# Tuning an antibody Fv against the TIFA inhibitor

The target is the TIFA inhibitor from Marmotini: MESSLTVLRVSLYHPTLGTAAFINVPLELQHDTSPLLIGRGHDTHLQLQLPHLSRRHLSLEPYLEPGSTLLAFCLKNLSRKSCVWVNGLLLRFLEQVPLSVTNRISFSNIQMTIHIERGTSLEAFVCCFHMSPSPLIYRPKAEETDE

The starting Fv, numbered sequentially along each chain: VH: EVQLVESGGGLVQPGGSLRLSCAASGFTIKKYRLNWVRQAPGKGLEWVGEIISNRPTITTHYAESVKGRFTISRDDSKNSLYLQMNSLKTEDTAVYYCARENVRQGPDGIDQVVLDPWGQGTTVTVSS VL: DIVMTQTPLSLSVTPGQPASISCKSSQSLLDEDGDSALNWVLQKPGQSPQRLIYEASKRDSGVPDRFSGSGSGTDFTLKISRVEAEDVGVYYCMQYFLRFTFGQGTKLEIK

Modelled complex:
């Protein structure tokens, strides 16, 4: 039986910088099951060109749920200076939340969506990136914010 | 209107206990992080602790000065926050506020954590 | 806990004159980017606190340029180059390196 990689379909949007913010984002990124680092720093696996983003801002972390043979993922905020919203939940520094099949994430004016197509491999996964020309999240931050 | 109203303050002897209540209206407390902050007479604000109630698992954190003596809890059916204070010391004399943690986007996309709204406060006096 | 110590606790200033407030933390507030996790906030009478300075030295939107922050790590200063009547209130430094804590506050009054 062939094992298949889990596929994360990732869309990115920035309201004022557009695709310039994502100039270093590849079309695809295959990664092992170590934490995938996202940030401004050149030592991250997904580098974003935003001067006020933390050098290591987010960590996408695969894990194995108890009793499961499939990879699951959580998202961890590594930024001391910025909040991250995941599906309307606010993450402060070092806080994390498990991801669902479809996820709406916002941080530092970036909108990111992640759709997970679970495969059977426990050794690696792949991210497929799309730079959206239009907003991904129409109802921003549902909790811990006022209009 | 979004409001917080504290109650339950009073005079208590050192070593005593007191339970403060904070009733919320205009918003649902389980959707926000909530804090207790106190202000001793003639002094500035001192953070007491937080309850992170916008998660599947509720967690609490406390200032070192009150850890082990104070407990924050909530009752979602009453939309209320509580502060249980045990082993009270004279240093705990203060006006106690509850406050909702909110986030505002600042310049350059850096988020600002603010406390808004605040309650009017309830006074705790620990004296022999 | 990270202890924040402000001096002075009170200032009485003639309008047009400068003011300076110091804040010291019990441990370094430097993050991995070399920025300091420190805000300066002002609570005007009867109002919610408003942020003036973030990351120790960066002015928030709409904050007049007479306000400036400086310092790094453990020692921080807020300066007002020319105090105006609207600047009255209590100034706090606040760390957000680990959860958050406030300084004791500095009450600014016009003489």
């Amino acid at each position: 039986m062939e094992s298949s990689l889990t596929v994360l379909r990732v869309s990115l949007y920035h309201p004022t910088l557009g695709t310039a913010a994502f100039i270093n984002v590849p079309l695809e990124l295959q990664h092992d099951t170590s934490p995938l680092l996202i940030g401004r720093g050149h030592d991250t696996h997904l580098q974003l060109q935003l001067p006020h983003l933390s050098r290591r801002h987010l960590s996408l972390e695969p894990y194995l749920e108890p009793g499961s043979t499939l990879l699951a993922f959580c998202l961890k905020n590594l930024s001391r200076k910025s909040c991250v919203w995941v599906n309307g939940l606010l993450l402060r520094f070092l806080e994390q939340v498990p991801l669902s099949v479809t996820n709406r994430i916002s941080f530092s004016n970036i909108q990111m969506t992640i759709h997970i197509e679970r495969g059977t491999s426990l050794e690696a996964f792949v991210c497929c990136f799309h730079m959206s020309p239009s907003p991904l999240i129409y109802r921003p931050k549902a909790e811990e914010t006022d209009e | 209107e979004v409001q917080l109203v504290e109650s339950g303050g009073g005079l208590v002897q050192p070593g005593g206990s007191l339970r403060l209540s904070c009733a919320a209206s205009g918003f649902t407390i389980k959707k926000y992080r909530l804090n207790w902050v106190r202000q001793a007479p003639g002094k500035g604000l001192e953070w007491v602790g937080e309850i992170i109630s916008n998660r599947p698992t509720i967690t609490t954190h406390y200032a070192e000065s009150v850890k082990g003596r104070f407990t924050i809890s909530r009752d979602d059916s009453k939309n209320s926050l509580y502060l249980q204070m045990n082993s009270l010391k004279t240093e705990d004399t203060a006006v106690y506020y509850c406050a909702r943690e909110n986030v505002r986007q600042g310049p350059d996309g850096i988020d600002q954590v603010v406390l808004d709204p605040w309650g009017q406060g309830t006074t705790v006096t620990v004296s022999s | 806990d990270i202890v924040m110590t402000q001096t002075p606790l009170s200032l009485s200033v003639t309008p047009g004159q400068p003011a300076s407030i110091s804040c010291k933390s019990s441990q370094s507030l430097l993050d991995e980017d070399g920025d300091s996790a420190l805000n300066w906030v002002l609570q005007k009478p009867g109002q919610s606190p408003q942020r003036l300075i973030y990351e120790a030295s960066k002015r928030d939107s709409g904050v007049p340029d007479r306000f400036s922050g400086s310092g790094s790590g453990t020692d921080f200063t807020l300066k007002i180059s020319r105090v105006e009547a609207e600047d009255v209130g209590v100034y706090y430094c606040m760390q957000y390196f680990l959860r958050f804590t406030f300084g004791q506050g500095t009450k600014l009054e016009i003489k």

Every structure and binding outcome here comes from prediction rather than measurement.

## The CDRs around target Trp85 and Glu95

Would you expect VH D111Y to destabilise the complex? Yes, it is likely destabilised. VH Asp111 rests against target Trp85, and with tyrosine there, the Fv cannot be placed reliably. An aromatic ring beside tryptophan sounds attractive, but this position may prefer something small and polar. The starting design remains the incumbent, the best so far and the base for the next variant.

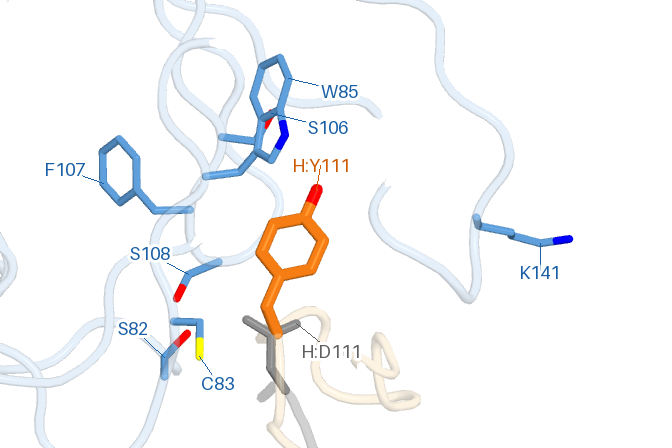
VH D111Y near target Trp85, with the old side chain gray, the new one orange and target residues blue. These views use one predicted model apiece and draw its polar contacts as dashes; a bond that most other predictions lack is treated as absent in the text.

What happens to complex formation with VH R55F/D111W and VL E32D/F97W? It is predicted to be disfavoured. In the incumbent, VH Arg55 forms a salt bridge with target Glu95, VH Asp111 meets target Trp85 and VL Phe97 lies against target Arg80, while VL Glu32 is peripheral. The variant has no dependable binding mode, so no single mutation can be blamed.

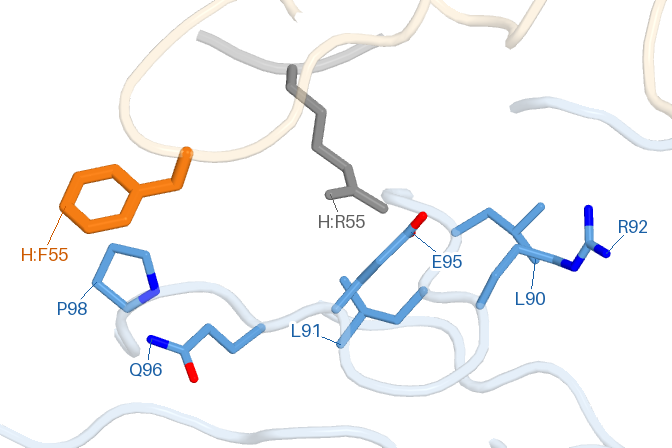
VH R55F near target Leu90 and Glu95, with the variant laid onto the incumbent's pose.

Quick check on VH R33K: gain, loss, or wash? A predicted loss. VH Arg33 pairs with target Glu95 and leans on target Arg92 despite their like charges. Lysine keeps the charge, yet the docking becomes uncertain, suggesting that arginine's flat guanidinium group matters.

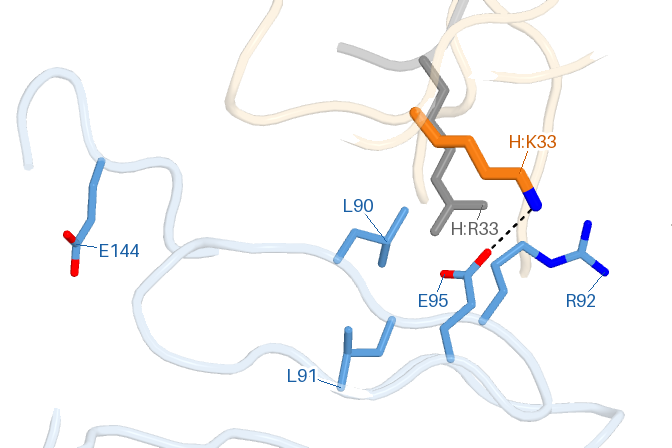
VH R33K beside target Arg92 and Glu95.

## CDR-H3 and CDR-L3, from target His52 to Arg92

Should VH E101I/N102T/Q105K/D111W destabilise the complex? Yes, it likely does. The mutations replace VH Glu101, which salt-bridges target Arg92, VH Gln105, which hydrogen-bonds to target Asn109, and again VH Asp111. Only VH Asn102 had no steady partner. No convincing arrangement emerges, perhaps because so much polar chemistry changes together.

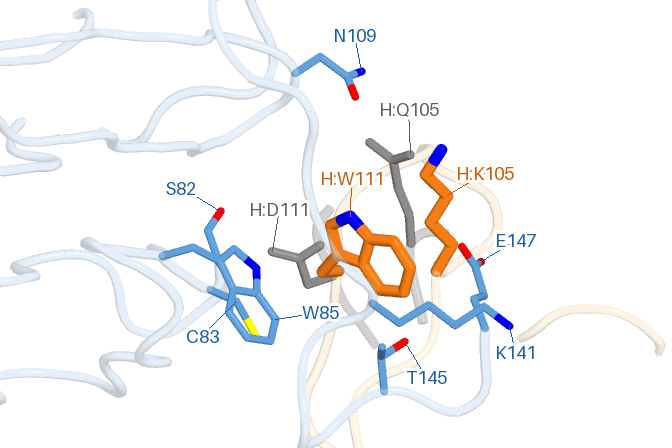
VH D111W and Q105K near target Trp85 and Asn109.

How does VH V113P affect complex formation? It is predicted to be strongly favoured. Valine touched target Arg92, and proline keeps that contact while reaching target Cys83. VH Asp111 gains hydrogen bonds to target Ser82 and the Ser108 backbone, and VL Asp35 settles against target Lys81. Proline restricts the backbone, so it may hold CDR-H3 in a shape that fits. This variant becomes the incumbent.

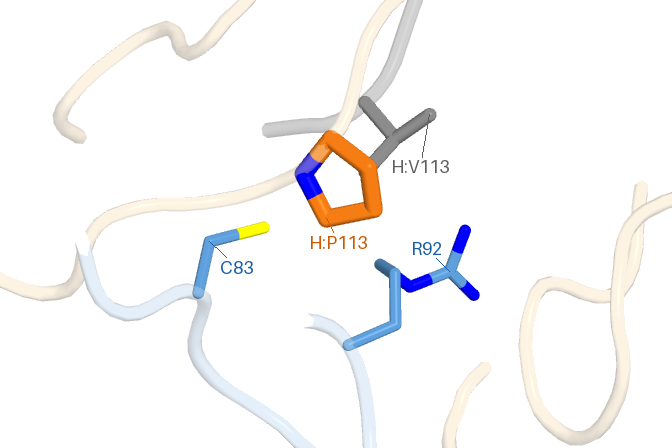
VH V113P with target Cys83 and Arg92.

Is VH D108F/I110L/D111Y/Q112H a gain, loss, or wash? A large predicted loss. VH Tyr111 nestles against target Cys83, Trp85 and Ser106 but gives up aspartate's hydrogen bond to the target Ser108 backbone. VH Leu110 leaves target His52, while VH Phe108 and His112 keep their predecessors' contacts. VH Val103, VL Asp33 and VL Asp35 also lose packing, so the bulkier loop may unsettle the wider interface.

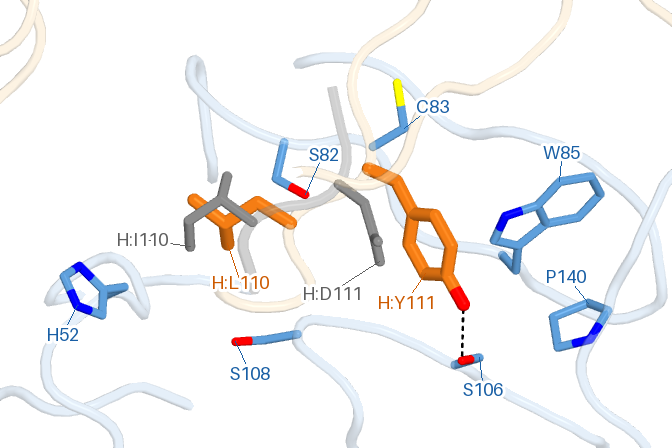
VH D111Y and I110L among target His52, Trp85 and Ser108.

Would you expect VL R99E to destabilise the complex? Yes, that is the prediction. The arginine only grazed target Arg92. Glutamate makes a backbone hydrogen bond to that residue, but no salt bridge. The contacts do not explain this loss.

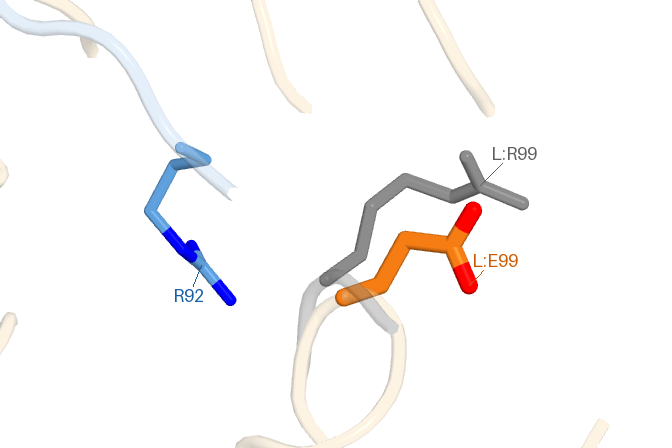
VL R99E beside target Arg92.

## CDR-H2 and the target's strands

What does VH N54L do to complex formation? It is predicted to favour it. Asparagine had no stable partner, whereas leucine lies against target Glu95 and Val97. VH Lys31 also gains a hydrogen bond to the target Asn87 backbone and packing against target Gly88 and Leu89. A nonpolar side chain plausibly suits this partly greasy surface. Leucine joins the incumbent.

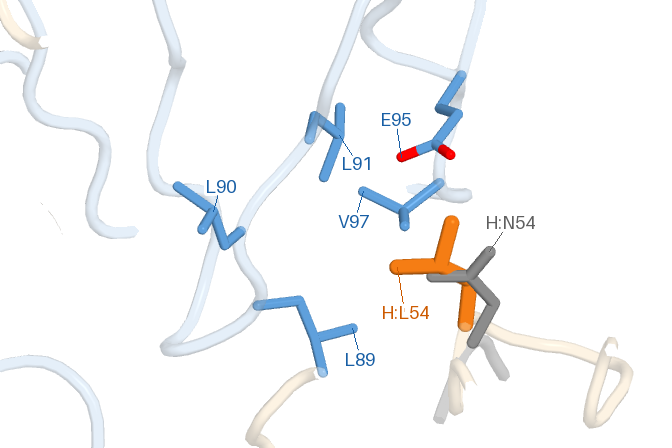
VH N54L near target Leu91, Glu95 and Val97.

Gain, loss, or wash for VH S53N/R55S/V103L with VL E55D? A large loss is predicted. The shorter VL Asp55 no longer reaches target Lys81, and VH Asp111 loses its backbone bond to target Ser82. VH Leu103 keeps valine's partners, while VH positions 53 and 55, both marginal in this incumbent, stay so. The lost contacts are plausible causes, but no mutation is isolated.

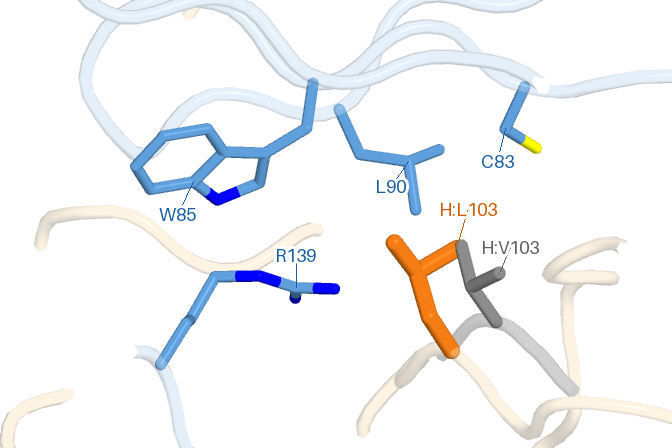
VH V103L against target Cys83, Trp85 and Leu90.

## The loops around target Lys81

Is VH I110L likely to destabilise the complex? No, predicted stability stays about the same. Leucine keeps target His52 and trades target Ser82 for Lys81, which also gains a salt bridge from VL Asp31. Either aliphatic shape seems acceptable, and the incumbent keeps isoleucine.

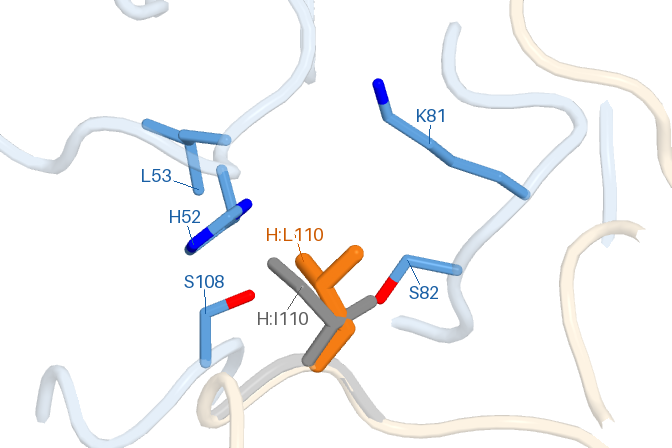
VH I110L among target His52, Lys81 and Ser82.

How does complex formation fare with VH T28V/R55K/N102D and VL D33E? It is predicted to be disfavoured. VL Asp33 salt-bridges target Arg40, Arg55 and Lys81, and the longer glutamate drops the Lys81 bridge. The mutated VH residues make little or no contact, yet VH Lys31 loses packing and VH Asp111 loses its bond to target Ser82. Acid length may matter, though the VH changes could also contribute.

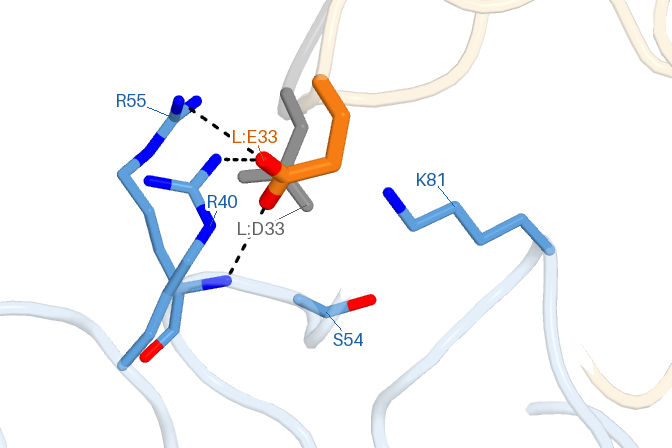
VL D33E among target Arg40, Arg55 and Lys81.

Quick check on VH R55L/G109H/I110L/Q112H: gain, loss, or wash? A predicted gain, giving a new incumbent. VH Leu110 keeps target His52 and exchanges target Ser82 for Leu53 and Lys81. VH His112 preserves glutamine's bond to the target Lys81 backbone, while VH positions 55 and 109 remain peripheral. VL Asp31 gains a salt bridge to that lysine as VL Asp35 loses packing against it. Since I110L alone was neutral, the benefit presumably needs at least one companion mutation.

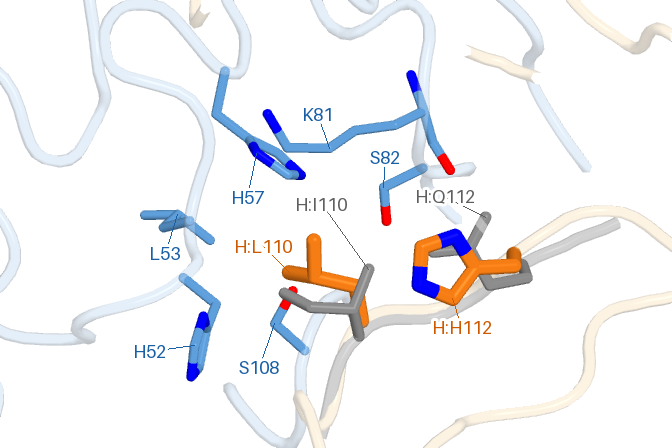
VH I110L and Q112H near target His52, Leu53 and Lys81.

## CDR-L3 and the heavy-chain rim

Would VH T28K with VL Y96W/L98A/R99T destabilise the complex? Yes, it likely would. Previously unengaged, VH position 28 now meets target Asp146. VL Trp96 retains the backbone bond to target Arg92 and adds packing against target Lys81, while VL positions 98 and 99 had little contact to lose. However, the VL Asp31 salt bridge disappears, VH Leu110 slips from target Leu53 to Ser82, and VL Asp33 leaves target Ser54. The new contacts may displace more useful ones.

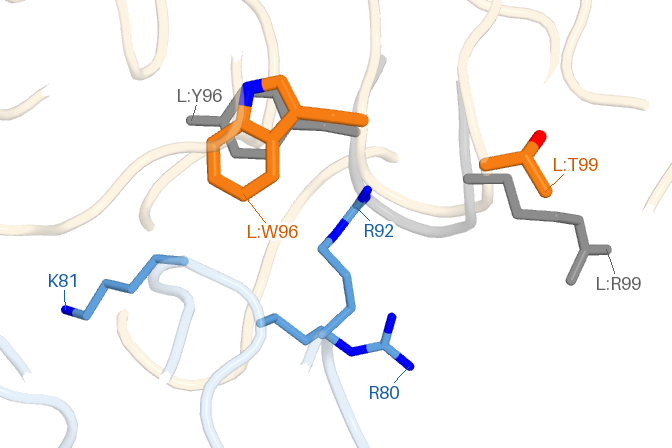
VL Y96W and R99T near target Arg80, Lys81 and Arg92.

What do VH G26K/F27H/H112E and VL F100D mean for complex formation? It is predicted to be disfavoured. VL Asp100 turns a glancing contact with target Arg92 into a salt bridge, and VH His109 engages target Asn109. But VH Glu112 loses the hydrogen bond to the target Lys81 backbone, VH Leu110 leaves target Leu53, and VH positions 26 and 27 stop brushing target Glu144. Replacing the phenylalanines might also disturb the Fv's own packing.

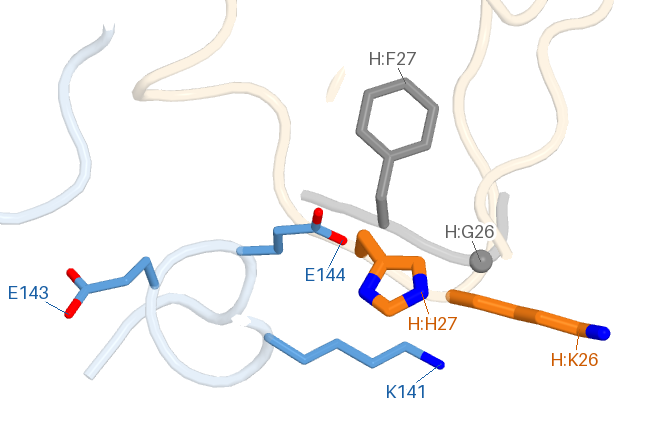
VH F27H and G26K near target Glu143 and Glu144.

Is VH Y32F/L55D/L110F with VL F97W a gain, loss, or wash? A large predicted loss. VH Phe110 keeps leucine's partners and adds target His57 and Ser82. VH Asp108 trades packing against target His52 for a backbone hydrogen bond, and VL Asp33 loses packing against target Arg55. VL Trp97 still holds target Arg80, and VH positions 32 and 55 remain marginal. These shifts do not clearly explain so large a drop.

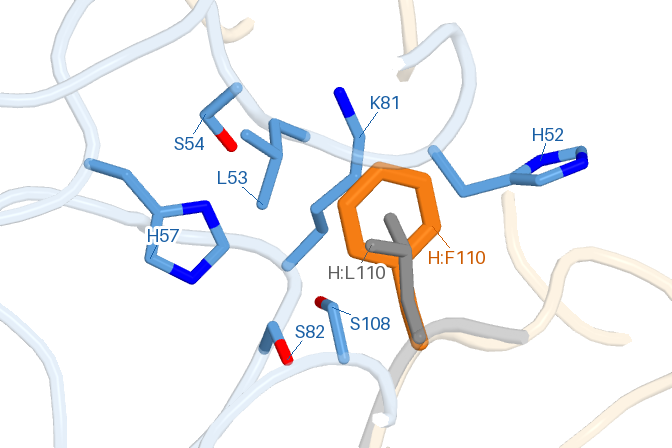
VH L110F among target His52, Leu53, His57 and Lys81.

## What this target wants

The best design carries VH N54L/R55L/G109H/I110L/Q112H/V113P and is predicted to bind far better than the start, with a confidently modelled interface.

Its sequence is: VH: EVQLVESGGGLVQPGGSLRLSCAASGFTIKKYRLNWVRQAPGKGLEWVGEIISLLPTITTHYAESVKGRFTISRDDSKNSLYLQMNSLKTEDTAVYYCARENVRQGPDHLDHPVLDPWGQGTTVTVSS VL: DIVMTQTPLSLSVTPGQPASISCKSSQSLLDEDGDSALNWVLQKPGQSPQRLIYEASKRDSGVPDRFSGSGSGTDFTLKISRVEAEDVGVYYCMQYFLRFTFGQGTKLEIK

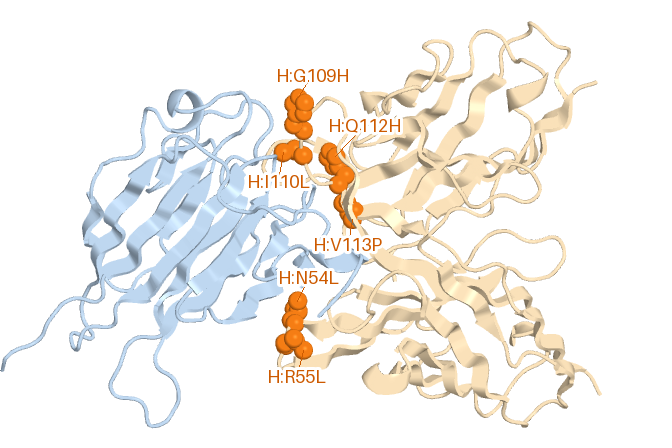
The final complex, with the target pale blue, the binder pale orange and side chains that differ from the start as orange spheres.

The predictions most clearly favour proline at VH 113, against target Cys83 and Arg92, and leucine at VH 54, against target Leu91, Glu95 and Val97. The favoured design also has aliphatic side chains at VH 103 and 110, covering target Trp85 and His52 respectively, and hydrogen-bonding ones at VH 105, 111 and 112.

Charge pairing completes the modelled interface. VL Asp31, Asp33 and Asp35 surround target Lys81, with VL Glu55 long enough to reach it too. VH Glu101 meets target Arg92, and VH Arg33 meets target Glu95.

The predictions argue against lysine at VH 33, glutamate at VL 99 and aromatics at VH 111, although only tyrosine was tested alone there. They also suggest protecting the network around target Lys81 and Ser82 before adding bulk, because extra contacts often came with worse predicted binding.